The surface this binder covers is a stretch of beta strands and neighboring loops on a DUF4625 domain-containing protein. It offers mixed chemistry, with leucines and aromatic rings lying among histidines and other polar or charged side chains. The binder is a 91-residue helical minibinder that meets this surface with its third and fourth helices.

Target sequence: MRKKLLLSTAFALTLFTFSCSSDNENIDTEYPVIDISGADAFPIQCSEITRGQKLIFKARFTDNAALGSYSLDIHHNFDHHTHSTEVSNCSTDANKQAVKPLLYLKSVNIPEGLKSYDAVQEIDIPVHIDPGDYHFLIKLTDKEGWQSLKGLSIKIK

Starting binder: SDEALIATLKYLIENVPDGPAIVAKVVRENPDLSQKVRDAALEAAHDNGLYDEPMALIAAFDAAQQQFQERQRQRRQRLLQQYGGGRRRRQ

Predicted starting complex, target first:
Amino acid sequence: MRKKLLLSTAFALTLFTFSCSSDNENIDTEYPVIDISGADAFPIQCSEITRGQKLIFKARFTDNAALGSYSLDIHHNFDHHTHSTEVSNCSTDANKQAVKPLLYLKSVNIPEGLKSYDAVQEIDIPVHIDPGDYHFLIKLTDKEGWQSLKGLSIKIK
Amino acid sequence: SDEALIATLKYLIENVPDGPAIVAKVVRENPDLSQKVRDAALEAAHDNGLYDEPMALIAAFDAAQQQFQERQRQRRQRLLQQYGGGRRRRQ
């Protein structure tokens, strides 16, 4: 019930909002931010990784209030259907049927109270999985439940 | 509970001939399913050789995620109309 604190704040703001105010009240209407623009961020769009190596996921998460959790999802895209999060302009392999594709799913709670978090996950890429085109999906949820998605096209060689 | 739901979805995927289609329908009709439920269903499908893209289950979860994002956008717009416009634009 964040609205209980807002009830206290909203009472003050309700009486006070008769005038122009440059300060927005702390109603959380902001999505959390998935930032992969940093020099160390990985993967980015069209990233490549070789089977048998570790994929070192790195991204920065921010929120105007507090972060909550994130999840990572790697699954194959061998028939190249479009996911809803991002359209890729990466080069694609020919369509193929999966034989032993990678599936990677991980959910992580972010320490309570943080507005900024540098996420790191080491992901083992097995040598015996199908190479090809994969989706790498990042889902970030803040403490209020606002959620952002970032879908990346990657290639596993 | 999530545990009971996970057990039911796994059973359908693993043992019922039309089970994956039933699960896909449930997912499309319930866009607020937890990440734990989603991941368990995808793992069950993967463990049973349902790998081809798009799998009906991946497509159903993507559709549910789109519905969730649209509801979020609509909620955000209502909140901004209530708070942003009235406070910032008035004396």

Every structure and every shift in binding described here is a computed prediction, and none has been measured. Each step is compared with the parent sequence, meaning the best design up to that point, and all changes are made in the binder.

Does D39L strengthen or weaken the complex with the target?

Result: D39L weakens the predicted complex and is dropped. The binder's Asp39, on helix 3, rests against target Leu105, and the new leucine does the same. Pairing two leucines looks attractive, but the binder shifts and its Glu43 loses contact with Leu105. The extra hydrophobic surface may not make up for that rearrangement.

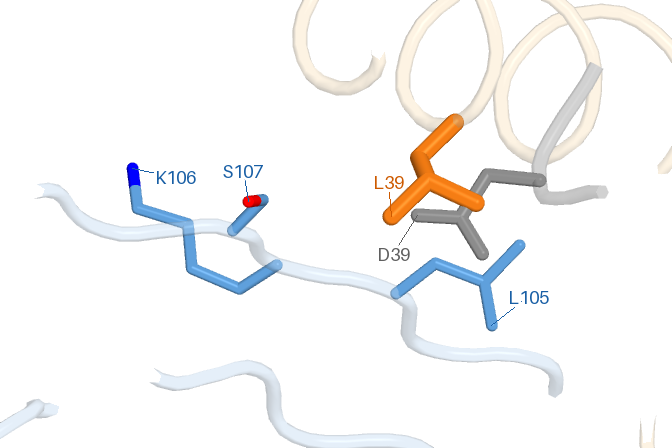
D39L beside target Leu105, Lys106 and Ser107, with the old side chain in gray, the new one in orange and target residues in blue. Throughout, dashed lines are the polar contacts of just the one model drawn; a bond that most other predictions lack is treated as absent in the text.

Gain, loss or no change from Q72V+Q91Y?

Result: A large predicted loss, so the parent sequence stays. On helix 4, the binder's Gln72 nestles against target Tyr31, Trp146 and Gln147 and hydrogen bonds to the Gln147 backbone. Gln91, at the binder's tail, has no stable contact. The variant cannot be placed reliably on the target. Valine is too short and nonpolar to do glutamine's job, making Q72V the likelier cause, although the two changes are not tested apart.

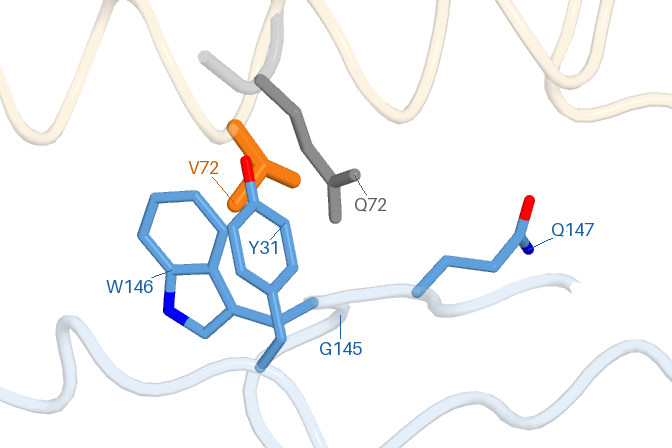
Q72V, with the variant overlaid on the earlier pose, near target Tyr31, Gly145, Trp146 and Gln147.

Is Q35R+D52T worth synthesizing if the goal is tighter binding?

Result: No, it is predicted to bind worse and is set aside. The binder's Gln35, on helix 3, touches target Ser71 and hydrogen bonds to Lys139. Arginine keeps the Ser71 contact but bonds to target Ser107 instead, and the pose moves. Its positive charge may be unwelcome beside the lysine. On helix 4, Thr52 loses the faint contacts of Asp52, which could also contribute.

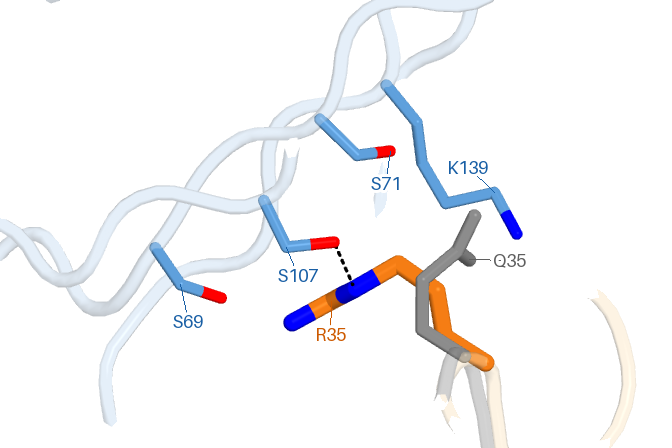
Q35R with target Ser69, Ser71, Ser107 and Lys139.

Consider D52S+Q65Y. Does it raise, lower or preserve binding?

Result: It roughly preserves predicted binding and is not adopted. The binder's Gln65, on helix 4, hydrogen bonds to target Lys139 and Gln147 and touches Leu149. Tyrosine lies against all three but bonds only to Gln147, while binder residue 52 remains marginal. As the binder shifts, its Leu80 reaches target Thr29 and its Leu42 leaves target Leu105, so gains and losses may cancel.

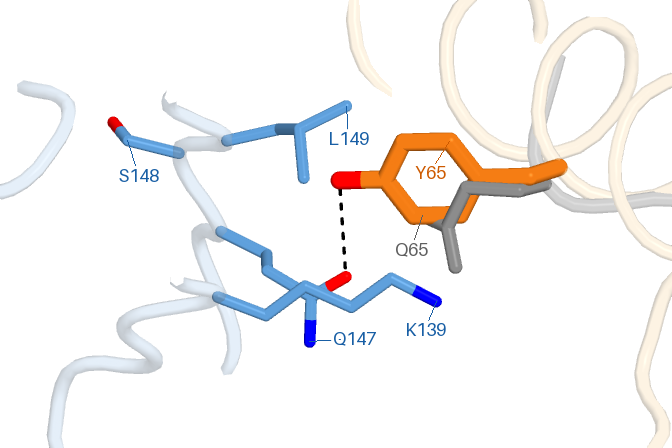
Q65Y with target Lys139, Gln147, Ser148 and Leu149.

If E53L+Q69L were the only difference from the parent sequence, would binding remain the same?

Result: No, it is predicted to increase, and both changes carry forward. On helix 4, the binder's Gln69 only grazes the target, whereas Leu69 settles against target Gln147 and Leu149, plausibly adding hydrophobic packing. Position 53, on the same helix, has no steady contact as either glutamate or leucine. It is tempting to credit Leu69, but this step cannot separate the two.

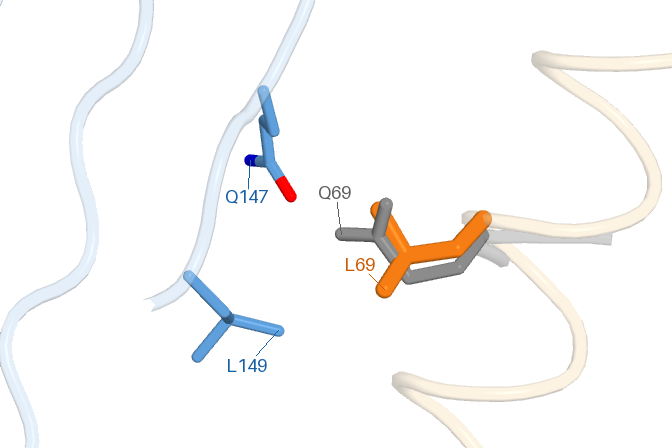
Q69L with target Gln147 and Leu149.

Does Y51E make the complex stronger or weaker?

Result: Stronger in the prediction, so Y51E joins the parent sequence. The binder's Tyr51, early in helix 4, lies along the target loop at Val99, Lys100 and Pro101, while glutamate makes no lasting contact. Binder Leu42 gains target Leu103, but binder His46 loses its hydrogen bond to the Pro101 backbone and binder Met55 leaves target His75. With so much lost, the contacts do not explain the improvement.

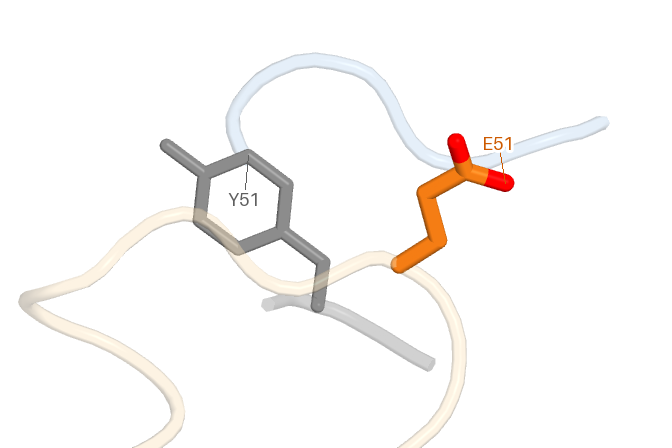
Y51E, with the old binder overlaid on the new pose and no target residue near enough to draw.

Is L53E a gain, a loss or no change?

Result: A predicted loss, so Leu53 stays. Neither side chain steadily touches the target, yet the pose shifts. The binder's Arg38 gains a salt bridge to target Asp73, while its Leu42 and His46 lose their packing with target Leu103 and Pro101, respectively. Because this change stands alone, it shows that leucine is preferred here, perhaps because it steadies the binder's own helices.

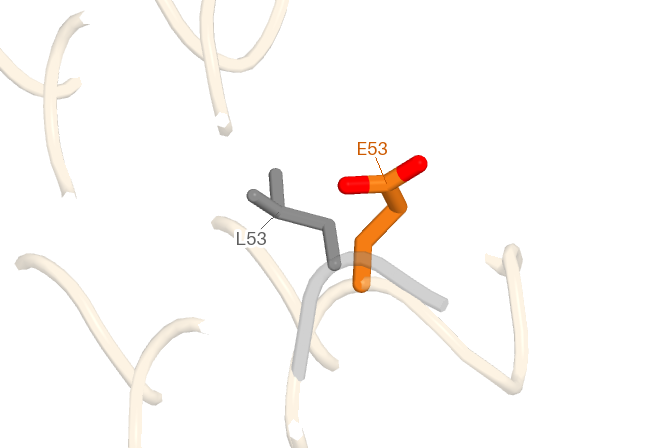
L53E, with no target residue close enough to show.

Would A21E+L53Q be worth making for tighter binding?

Result: No, it is expected to bind far worse and is discarded. Binder positions 21, on helix 2, and 53 have no stable target contact before or after. The pose moves, again forming the Arg38 salt bridge to target Asp73 and costing His46 its packing with target Pro101. Replacing small or hydrophobic side chains with polar ones may disturb the binder's fold, but each change's share is unknown.

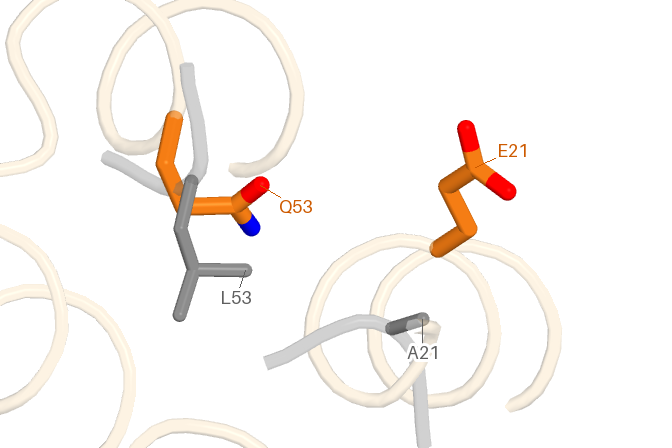
A21E+L53Q, with no target residue within drawing range.

Take H46F+R90N. Does it raise, lower or preserve binding?

Result: It sharply lowers predicted binding, and neither change is kept. The binder's His46, on helix 3, touches target Pro101 and Leu103, but phenylalanine holds only Leu103. The binder shifts, and its Gln35 loses the hydrogen bond to target Lys139. Position 90 in the binder's tail has no steady contact either way. A poor fit for the larger, nonpolar ring is plausible, though R90N cannot be excluded.

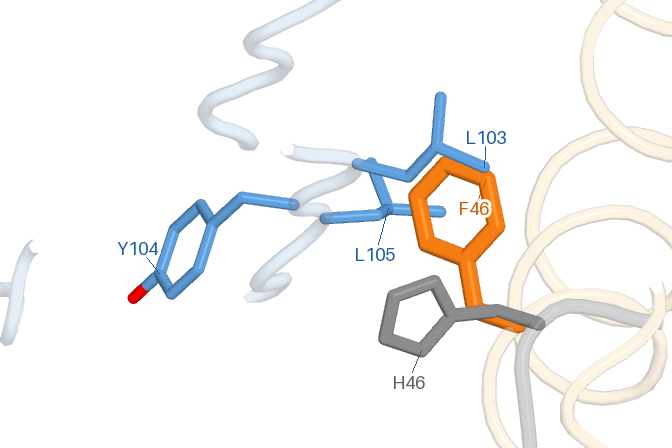
H46F, with the old binder overlaid on the new pose, near target Leu103, Tyr104 and Leu105.

If only E51Y+P54E set a variant apart from the parent sequence, would binding stay the same?

Result: No, modelled binding increases, and both changes are kept. The restored Tyr51 leans on target Lys100 and Pro101. Nearby on helix 4, Glu54 reaches target Leu103, where Pro54 had no steady contact. In the shifted pose, binder His46 recovers its bond to the Pro101 backbone and touches target Leu102, and binder Arg76 pairs with target Glu30, although binder Leu42 leaves Leu103.

Proline lacks the backbone hydrogen that helices use for bonding, so replacing it may let helix 4 sit differently. Since removing Tyr51 helped earlier, P54E is the more plausible contributor, but the pair may also work together.

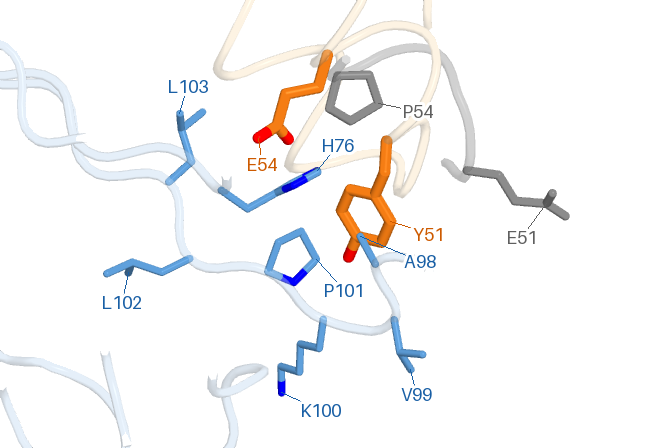
E51Y+P54E with target His76 and the stretch from Ala98 to Leu103.

Does E54W+M55L strengthen or weaken the complex?

Result: It greatly weakens the predicted complex and is rejected. In the parent sequence, Glu54 touches target Leu103 and its helix 4 neighbor Met55 touches target His76. No dependable pose emerges for the variant, so its contacts are unknown. Tryptophan may be too bulky, or branched leucine may fail to fit where flexible methionine does.

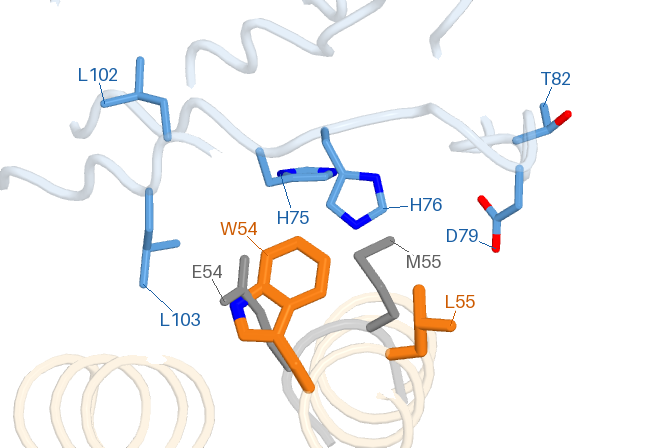
E54W+M55L with target His75, His76, Asp79, Thr82, Leu102 and Leu103.

Gain, loss or no change from D62N+R76K?

Result: No real change in predicted binding, so the parent sequence stands. On helix 4, the binder's Asp62 hydrogen bonds to target His83, which asparagine merely brushes. Farther along, Lys76 keeps arginine's packing against target Tyr31 and Trp146 but loses the Thr29 backbone bond and the Glu30 salt bridge. Those polar links may be dispensable, or the shifted pose may compensate as binder Arg38 pairs with target Asp73.

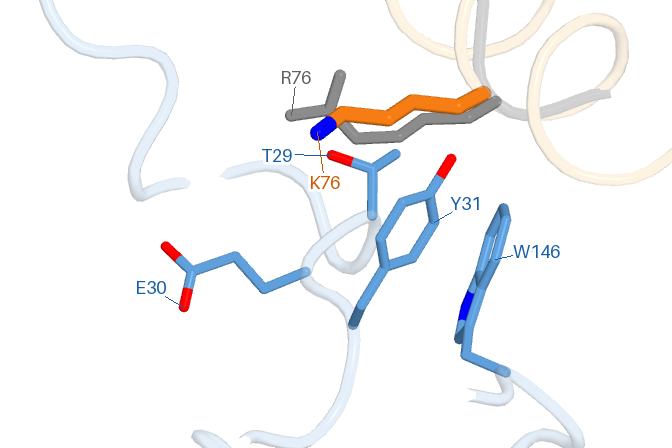
R76K with target Thr29, Glu30, Tyr31 and Trp146.

Is D62S worth synthesizing in search of a tighter binder?

Result: Probably not, as computed binding looks unchanged, and Asp62 stays. Serine gives up the hydrogen bond to target His83 and only skims that ring. Elsewhere, the binder's Arg38 gains its salt bridge while its Arg76 loses one. Together with the previous step, this suggests the His83 bond adds little, perhaps because water can satisfy the same groups.

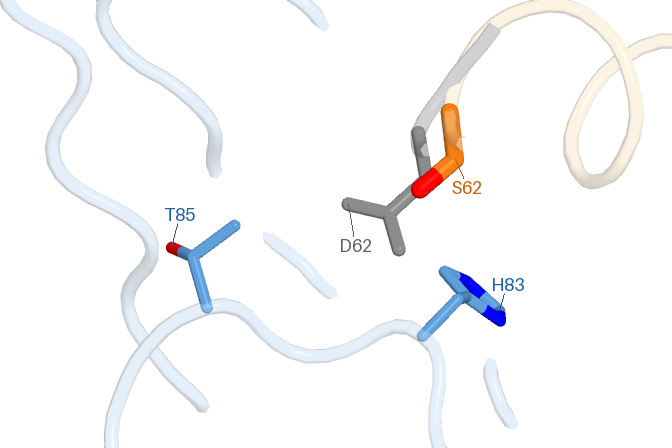
D62S with target His83 and Thr85.

Consider E54Q. Does binding rise, fall or hold?

Result: It holds in the prediction, and Glu54 is retained. Glutamate sits against target Leu103, while glutamine only lightly touches that residue and target His75. Binder His46 also loses some loop packing, and binder Arg76 its salt bridge. The negative charge at position 54 therefore seems unnecessary, which fits the idea that losing proline mattered more than gaining glutamate.

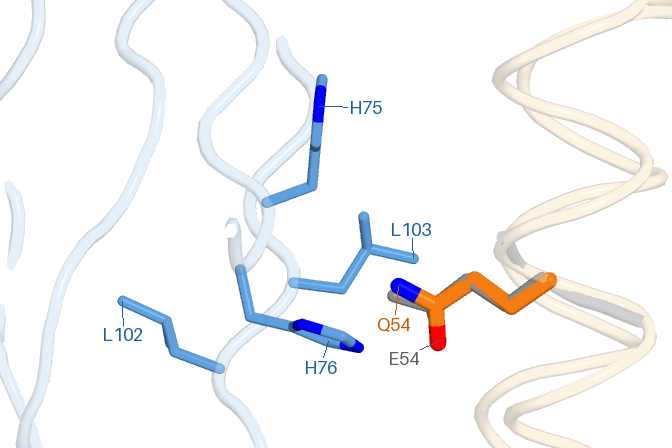
E54Q with target His75, His76, Leu102 and Leu103.

With Q65M+R75K as the only difference, would binding remain the same?

Result: Yes, it is predicted to stay about level, and the pair is not carried forward. The binder's Met65 replaces glutamine's hydrogen bonds to target Lys139 and Gln147 with packing against the same residues. Later in helix 4, Lys75 rests on target Trp146 as arginine did. The pose shifts, but both sites stay covered, which may matter more than the exact end groups.

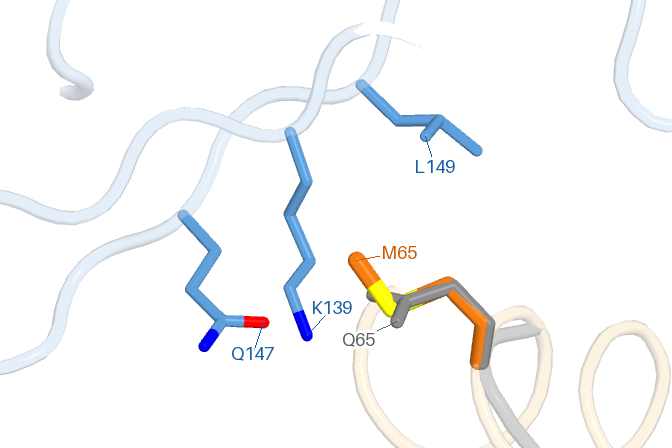
Q65M with target Lys139, Gln147 and Leu149.

Does Q35E strengthen the complex or weaken it?

Result: It does neither in the prediction, so Gln35 remains. Glutamate turns the hydrogen bond with target Lys139 into a salt bridge and adds a hydrogen bond to target Ser71. That looks like an upgrade, but a charged group pays a price for shedding water, which may offset the new attraction.

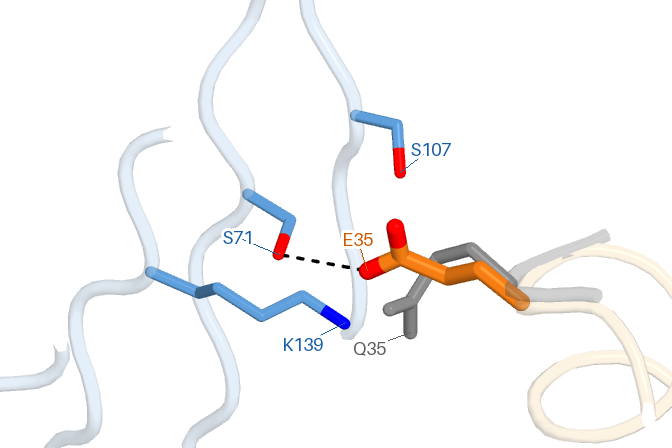
Q35E with target Ser71, Ser107 and Lys139.

Does Q66T+R75M bring a gain, a loss or no change?

Result: No appreciable change is predicted, and the parent sequence is kept. Binder position 66, on helix 4, trades a glancing contact with target Leu149 for one with target Thr85. Met75 lies against target Trp146 just as Arg75 does. Since lysine is also tolerated there, the ring seems to accept a long side chain with or without a charge.

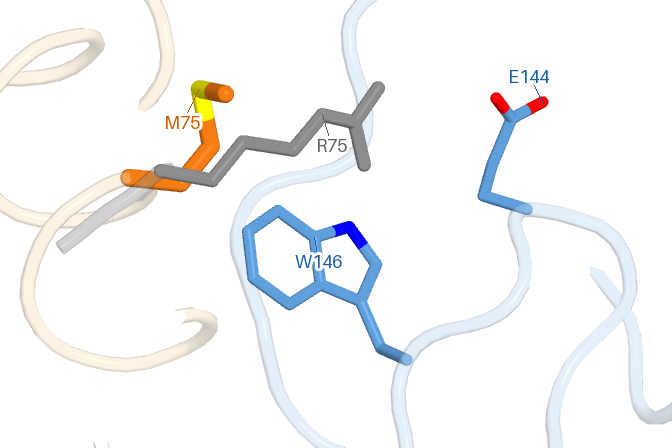
R75M with target Glu144 and Trp146.

The best design overall comes from the E51Y+P54E step and differs from the start by E53L+P54E+Q69L. It is predicted to bind far better than the starting binder, and its interface is modelled with confidence.

Final binder: SDEALIATLKYLIENVPDGPAIVAKVVRENPDLSQKVRDAALEAAHDNGLYDLEMALIAAFDAAQQQFLERQRQRRQRLLQQYGGGRRRRQ

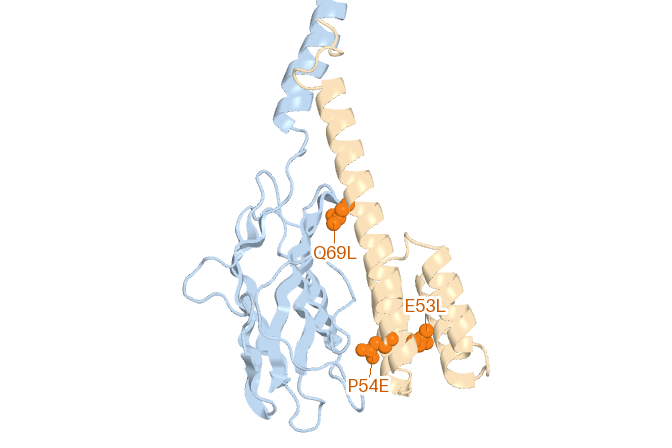
The whole final complex, with the target in pale blue, the binder in pale orange and side chains that differ from the start as orange spheres.

The predictions favor a binder whose helix 4 covers the target's Tyr31, Trp146 and Gln147. Keep binder Gln72, which combines packing with a bond to the target backbone, and long side chains at 75 and 76. Binder position 65 accepts glutamine, tyrosine or methionine in the combinations tried, and 62 tolerates other small polar residues. The binder's Ile58, Phe68, Leu79 and Tyr83 supply hydrophobic contacts, though none is varied here.

Along helix 3, the predictions favor His46 against the target's Pro101 to Leu103 loop, aspartate over leucine at 39, and glutamine or glutamate at 35 facing target Lys139. Early in helix 4, they favor Leu53, despite its lack of steady target contact, and glutamate or glutamine at 54. Binder Tyr51 and Leu69 belong to favorable pairs, but neither is shown to help alone, and Leu69 is not a steady contact in the final model.

The changes to avoid are those found in variants with weaker predicted binding, remembering that most came in pairs: valine at 72, phenylalanine at 46, arginine at 35, polar replacements at 21 and 53, and tryptophan at 54 alongside leucine at 55. An extra salt bridge is no guarantee of a predicted gain, and binder residues that do not touch the target deserve as much care as those that do.